How does a small helical protein grip a surface where oily side chains lie among charged and polar ones? That is the problem posed by this site on a putative 4-hydroxy-4-methyl-2-oxoglutarate aldolase from Rhodobacterales. Covering nonpolar surface is generally favorable, but a polar group that loses its water needs a new partner.

The target's sequence is: MTKPLPSPPKYAIGPTPPPLDPETVETLRQCETTMLGHILYWGAMDPGIRANQGHGPRTVGRALTVQIPGPCSVMLHHAIGLAQPGDILVIDRLGDMRHACLGDGVAEAAMRQGIVGAIIDGPCTDGQELAELGFPVWCRGVSPMTTRMANLAGRAHVPVSVGGVAVLPGDAVLADADGVYVMQPGDAATVSDIALSRGRIVAERRRARGDDAPPLGQLSGASRMVNEAMEPNPTDI

The starting design, a 75-residue minibinder, is: MTFEEYVAKKNYYAGIVEQARSEMQQMHDEAGGTGVDEKKIAEAGEIAWKANKEILKLAKIMLKDDDIRQKDEFL

Co-folded model of the target and the binder:
């Protein structure tokens, strides 16, 4: 008698990640995603992931990763109960762009658990109500078609791909009006310190230039690059 | 390190990051609603995160070098 092959579990939950260092979280709250964009080339989600209704308050959280297929919302609802205060949902929809997995009811439940916002690789619903609640959502738009308790499959606390970025459970997330940036927790303090130091230097230079600043091409060196490329090559005939 | 060397190294690691982003997109396109291989996600992400660590080393050099720091404002 042959043993059946084990079926993969319908639902799975990975190891709970450690909390972010509170001092690192506070330092990141002083940053903007664009500050990080001047330093790093990896961690920015693609620009199709946008603040709902233009409401992107600066938000910092520990990634609570969730992977849910098609119409099935079961693991998202369960994962909200796993949250710790300061978590931000990061939801991989496995390519489903039709079903909204989060509206004002799910958001109210998430807020009661201390969840500070949601990042969804797909649509949300109740877009105006979400903004009025003050629950920030970054997503790919709105849809009136919703997920259901379809009892199909789901994962939480696993690696996900959202906005073209690999997000591991416990990663540090900074989100604002310009988008979403993800960092490994071990790097977040260094990144934020560098971003703030660079920002201070740039602000000081901008103030010093005032109204008498030369043209931008001069300041940046772009005019030199253009002019040198337009000069005849001495070896050309 | 000169400013030109600094820029060249940043561009090198930017290329590695862009390739990892393309691999992430390809895995999403191929998933078809059945799930994405978690190990492949983590492996592609690790390559990109390693490139970021090199970029952070360059950023530390930038903060210590007046010429690079002045020019970096417009990168």
């Amino acid at each position: 008698m042959t043993k059946p092959l084990p079926s993969p579990p319908k639902y799975a939950i990975g190891p709970t990640p450690p909390p972010l260092d509170p001092e690192t979280v506070e330092t990141l709250r002083q940053c903007e995603t664009t500050m990080l964009g001047h330093i790093l080339y990896w961690g920015a989600m693609d620009p199709g992931i946008r603040a709902n209704q233009g409401h992107g308050p600066r938000t910092v959280g520990r990634a609570l990763t969730v992977q849910i297929p098609g119409p099935c919302s079961v693991m998202l609802h369960h994962a909200i109960g796993l949250a710790q205060p300061g978590d931000i949902l990061v939801i991989d929809r496995l390519g489903d762009m039709r079903h909204a997995c989060l509206g004002d009811g799910v958001a109210e439940a998430a807020m009661r658990q201390g969840i500070v916002g949601a990042i969804i690789d797909g649509p949300c619903t109740d877009g105006q109500e979400l903004a009025e609640l003050g629950f920030p959502v970054w997503c790919r738009g709105v849809s009136p078609m919703t997920t259901r308790m379809a009892n199909l499959a789901g994962r939480a606390h696993v690696p996900v791909s959202v906005g073209g970025v690999a997000v591991l459970p416990g990663d540090a997330v900074l989100a604002d009006a310009d988008g979403v940036y993800v960092m490994q927790p071990g790097d977040a303090a260094t990144v934020s310190d560098i971003a703030l130091s660079r920002g201070r230097i740039v602000a000081e230079r901008r103030r010093a230039r005032g109204d008498d600043a030369p043209p931008l091409g001069q300041l940046s060196g772009a005019s030199r690059m253009v002019n040198e490329a337009m000069e005849p090559n001495p070896t050309d005939i | 390190m000169t400013f030109e060397e600094y820029v060249a190294k940043k561009n090198y690691y930017a290329g590695i990051v862009e390739q990892a982003r393309s691999e992430m997109q390809q895995m999403h396109d191929e998933a078809g609603g059945t799930g994405v291989d978690e190990k492949k996600i983590a492996e592609a992400g690790e390559i990109a995160w390693k490139a970021n660590k090199e970029i952070l080393k360059l950023a530390k050099i930038m903060l210590k070098d007046d010429d690079i720091r002045q020019k970096d404002e417009f990168l």

Each trial makes one mutation in the template, meaning the best design so far. Every structure and every effect on binding described here is computed rather than measured.

How does predicted affinity respond to changing binder leucine 56 to histidine? It falls. Leu56, in the second helix, rests against the target's Leu40, Asp187 and Val191. The variant yields no reliable model of the complex, so its contacts are unknown, but a polar ring may suit this largely oily spot poorly. The template keeps leucine.

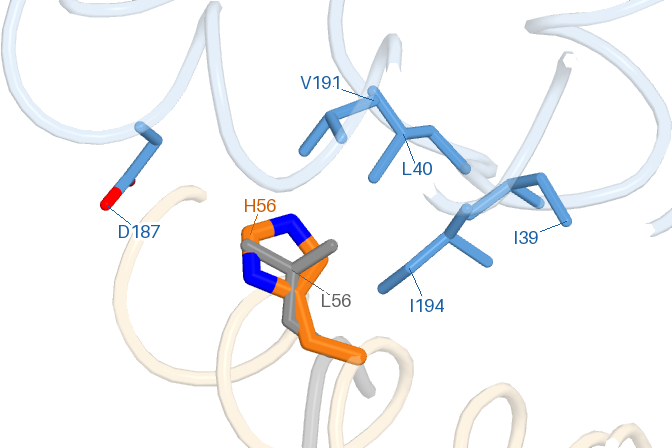
Leucine 56 to histidine near target Leu40, Asp187 and Val191, with the old side chain gray, the new one orange and target residues blue. Here and below, any dashes link polar atoms that lie close in one sampled model; some don't hold up in repeat predictions, and the text doesn't count them.

Would you expect changing binder arginine 69 to isoleucine to destabilize the complex? No, the complex is predicted to be more stable. Both side chains reach from the third helix to target Ile201, though a backbone hydrogen bond to target Arg205 is lost. Binder Glu73 also moves its salt bridge from target Arg205 to Arg206. Isoleucine plausibly supplies the oily contact without bringing positive charge to an arginine-rich helix. Ile69 enters the template.

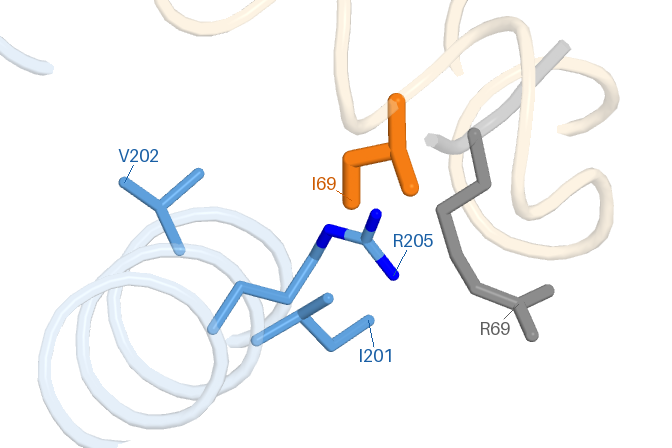
Arginine 69 to isoleucine, beside target Ile201, Val202 and Arg205.

Is changing binder glycine 33 to leucine bad news for binding? No, the prediction is neither good nor bad. Gly33 sits in a loop and grazes the target's Pro69 and Leu94. Leucine makes fuller contact with Pro69, apparently to little benefit, so glycine stays.

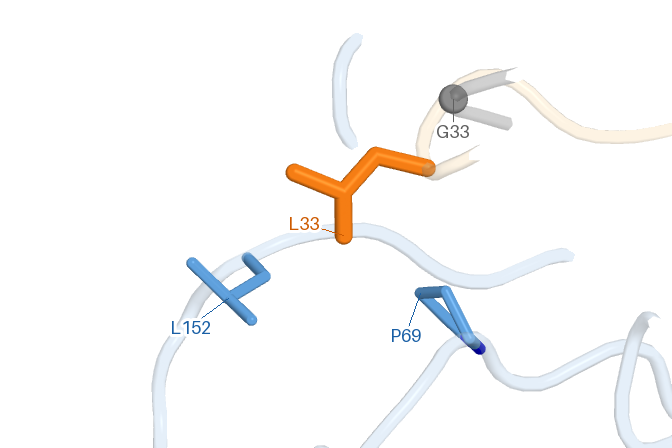
Glycine 33 to leucine, with target Pro69 and Leu152.

Is changing binder isoleucine 41 to tyrosine an upgrade over the template? Yes, it is a predicted upgrade. This second-helix isoleucine touches the target's Pro159, Val160 and Ala166, whereas tyrosine lies against Pro159 and Leu168. The binder shifts, and its Gln25 and His28 gain hydrogen bonds to target Ser161 and the Val160 backbone, respectively. The benefit may come from the ring, the new seating or both. The tyrosine is carried forward.

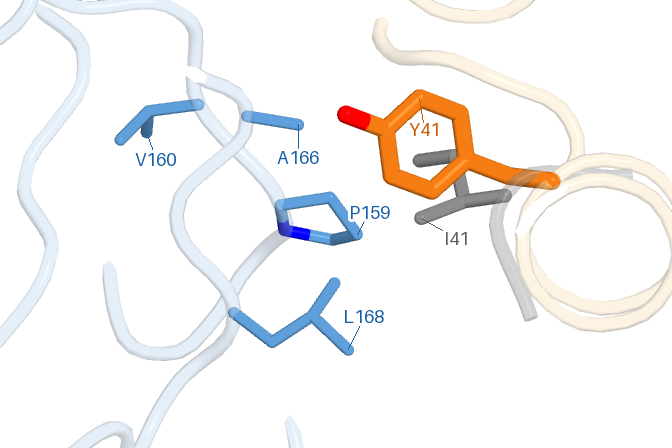
Isoleucine 41 to tyrosine, with the old binder laid onto the new pose near target Pro159, Val160, Ala166 and Leu168.

Would you class changing binder glutamate 73 to isoleucine as affinity-enhancing, affinity-reducing or neutral? Neutral, as modelled. Isoleucine preserves this third-helix contact with target Val202 but gives up salt bridges to Arg206 and Arg209. Those bridges may be worth little in competition with water. The template retains Glu73.

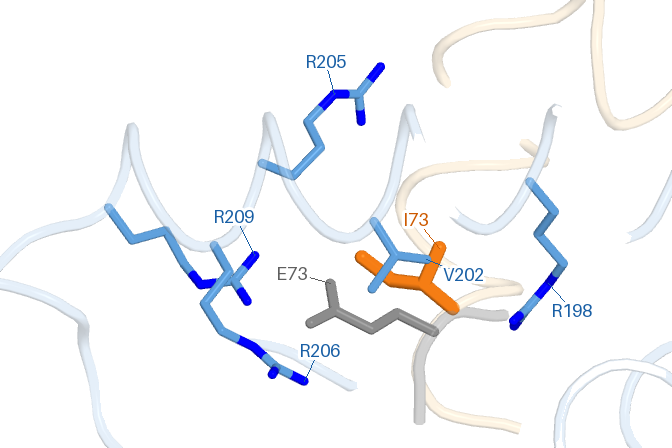
Glutamate 73 to isoleucine, facing target Val202, Arg206 and Arg209.

Does changing binder histidine 28 to asparagine hurt or help? It hurts predicted binding. His28, in the first helix, covers the target's Pro159, Val160 and Ser161 and hydrogen-bonds to the Val160 backbone. Asparagine offers only a hydrogen bond to Ser161, while binder Gln25 loses its own bond to that serine. The smaller amide probably cannot replace the ring's packing, and histidine stays.

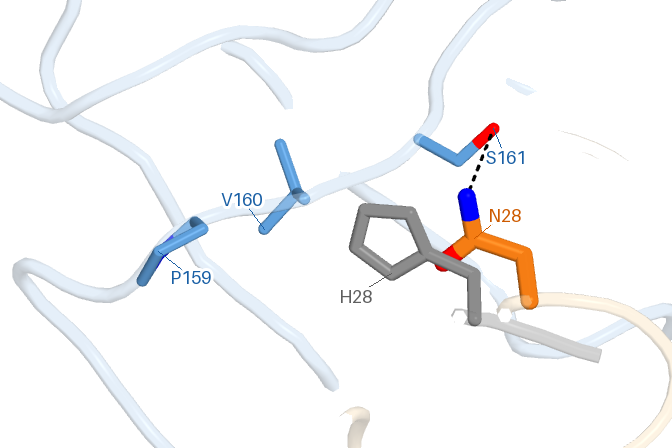
Histidine 28 to asparagine, beside target Pro159, Val160 and Ser161.

What happens to predicted affinity on changing binder histidine 28 to leucine? It falls. Leucine still touches target Pro159 and Ser161 but loses both the packing and the hydrogen bond at Val160. Together with asparagine, this suggests that the current pose favors histidine's combination of a flat surface and polar atoms. The template is unchanged.

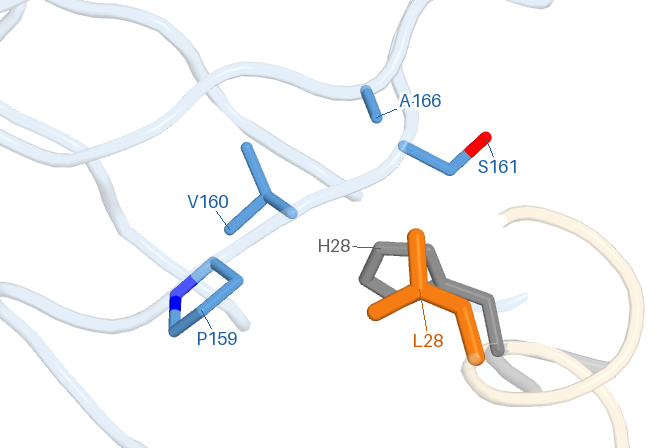
Histidine 28 to leucine, with target Pro159, Val160, Ser161 and Ala166.

Should changing binder glutamine 70 to methionine destabilize the complex? No, computed stability stays about the same. Gln70, in the third helix, leans on target Arg205 and hydrogen-bonds to it, while methionine only brushes it. That interaction seems to contribute little, and Gln70 remains.

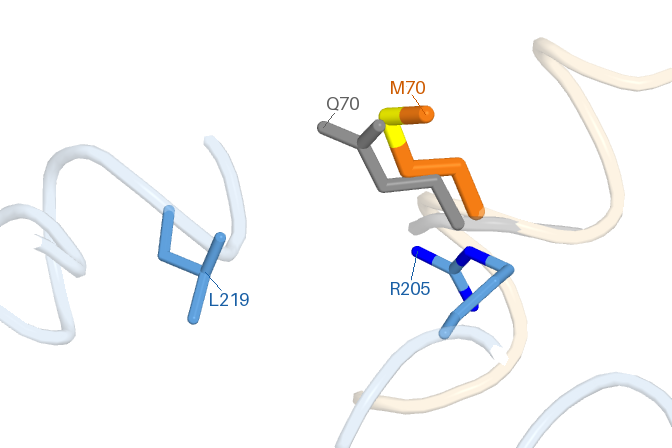
Glutamine 70 to methionine, near target Arg205 and Leu219.

Might changing binder lysine 71 to histidine be bad news? No, it makes little difference to predicted binding. The third-helix lysine lies near the like charge of target Arg224. Histidine should ease that repulsion, and it touches target Ser220 and hydrogen-bonds to its backbone. These contacts do not explain the lack of a gain. The template keeps Lys71.

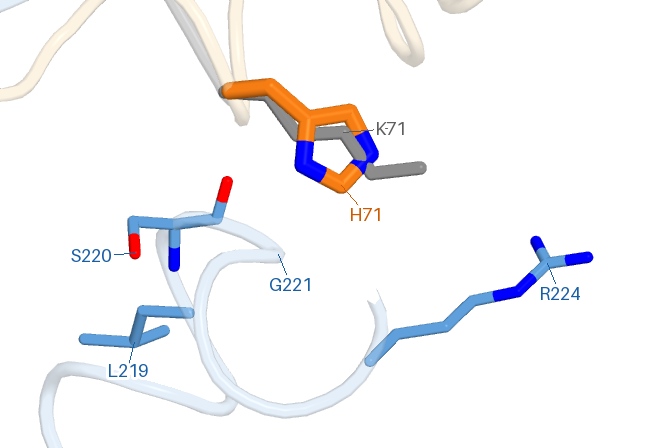
Lysine 71 to histidine, near target Ser220 and Arg224.

Does changing binder tryptophan 49 to tyrosine upgrade the template? No, it is predicted to be a sideways move. Either ring extends from the second helix to rest on target Gln184, so the two appear interchangeable. The mutation is not kept.

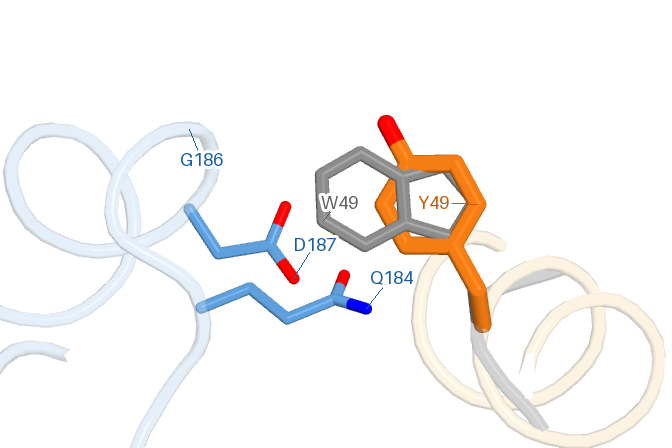
Tryptophan 49 to tyrosine, beside target Gln184, Gly186 and Asp187.

Is changing binder tryptophan 49 to serine affinity-enhancing, affinity-reducing or neutral? It enhances predicted affinity. Serine replaces the packing against target Gln184 with a hydrogen bond, although binder Asn52 loses one to target Asp187. Tyrosine also carries a hydroxyl, so the advantage probably lies in serine's short reach, which places that group where the glutamine can use it. Ser49 joins the template.

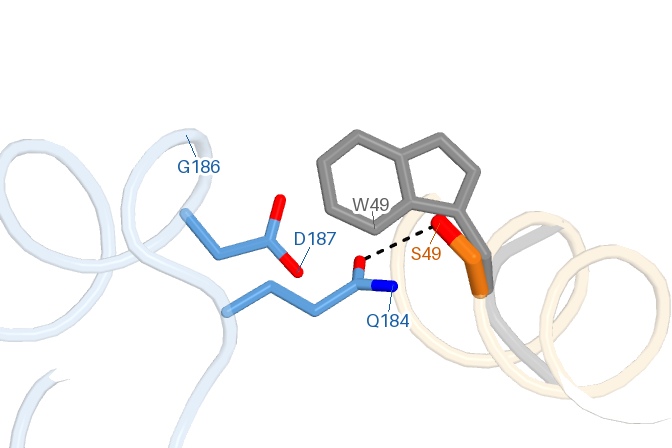
Tryptophan 49 to serine, beside target Gln184, Gly186 and Asp187.

Does changing binder leucine 63 to alanine help or hurt? It hurts predicted binding badly. Leu63, late in the second helix, nestles against the target's Ile194, Ser197 and Arg198. Alanine's methyl group scarcely reaches that helix, probably leaving a gap that new contacts elsewhere cannot offset. Leucine stays.

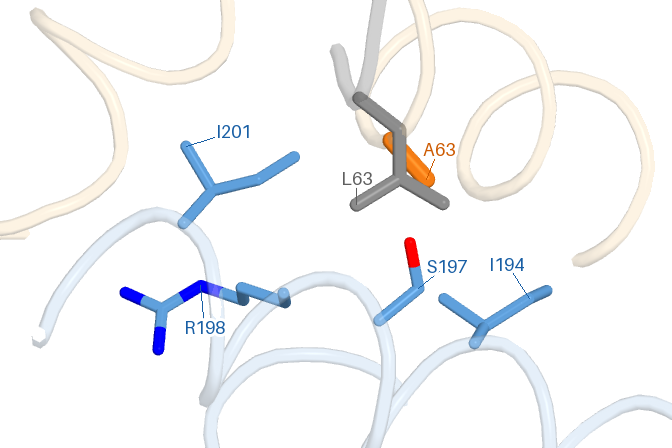
Leucine 63 to alanine, facing target Ile194, Ser197, Arg198 and Ile201.

How does predicted affinity move on changing binder lysine 71 to glutamine? It holds steady. In the present template, lysine only skims target Leu219 and Ser220, and glutamine settles more closely on Ser220. As with histidine, the added contact brings no evident benefit, so Lys71 remains.

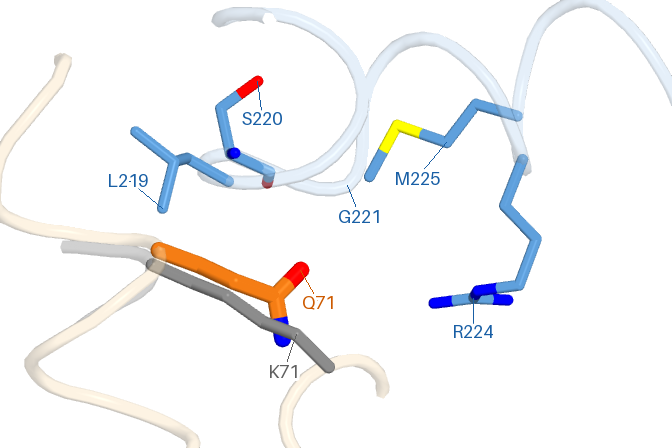
Lysine 71 to glutamine, near target Leu219, Ser220 and Arg224.

Would you expect changing binder glutamine 25 to valine to destabilize the complex? No, predicted stability rises greatly. Gln25, in the first helix, hydrogen-bonds to target Ser161, whereas valine fits against Pro159, Val160 and Ala166. Binder His28 loses its hydrogen bond to Val160, but earlier in the helix, binder Lys10, Asn11 and Ala14 gain contacts with target Ile39, Tyr41 and Trp42, respectively. A compact oily side chain probably suits this nonpolar patch and helps the whole helix settle. Val25 is carried forward.

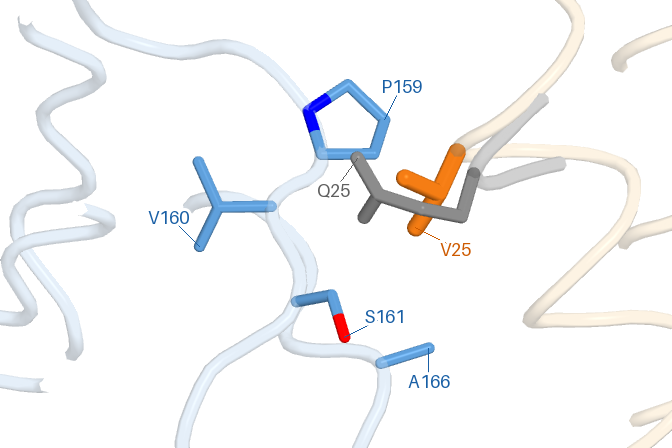
Glutamine 25 to valine, with the old binder laid onto the new pose near target Pro159, Val160, Ser161 and Ala166.

Is changing binder leucine 75 to valine bad news for binding? No, the predicted effect is neutral. This terminal leucine only grazes the target's His38 and Tyr41, and valine grazes His38 alone, so there seems little to lose. The template keeps leucine.

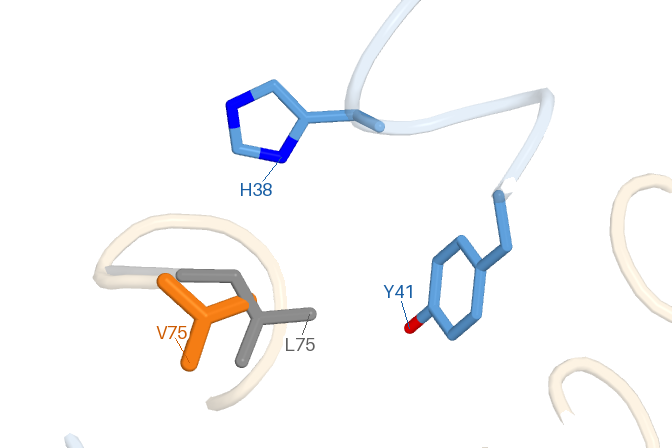
Leucine 75 to valine, near target His38 and Tyr41.

The best design overall combines arginine 69 to isoleucine, isoleucine 41 to tyrosine, tryptophan 49 to serine and glutamine 25 to valine. It is predicted to bind far better than the starting design, and its interface is modelled with confidence.

Its sequence is: MTFEEYVAKKNYYAGIVEQARSEMVQMHDEAGGTGVDEKKYAEAGEIASKANKEILKLAKIMLKDDDIIQKDEFL

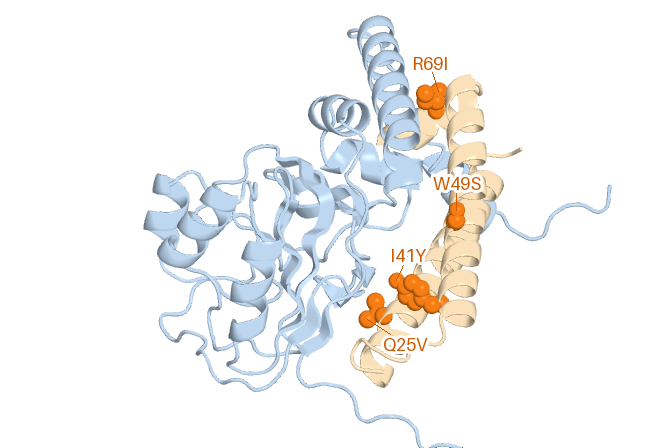
The whole final complex, with the target pale blue, the binder pale orange and side chains that differ from the start as orange spheres.

What, then, does this target want? The predictions favor nonpolar packing in two regions. Around target Pro159, they favor a compact valine at binder position 25, an aromatic tyrosine at 41 and histidine at 28, though alternatives to that histidine were tried only before Val25 altered its contacts. Along the target helix bearing Asp187, Ile194 and Ile201, they favor leucines at binder positions 56 and 63 and isoleucine at 69. Opposite target Gln184, binder position 49 does better with a small hydrogen-bonding serine than with a ring.

The predictions argue against shrinking binder Leu63 to alanine, putting histidine at 56, or replacing His28 with asparagine or leucine. They are largely indifferent to the mutations tried at binder positions 33, 70, 71, 73 and 75, even where a hydrogen bond or salt bridge comes or goes.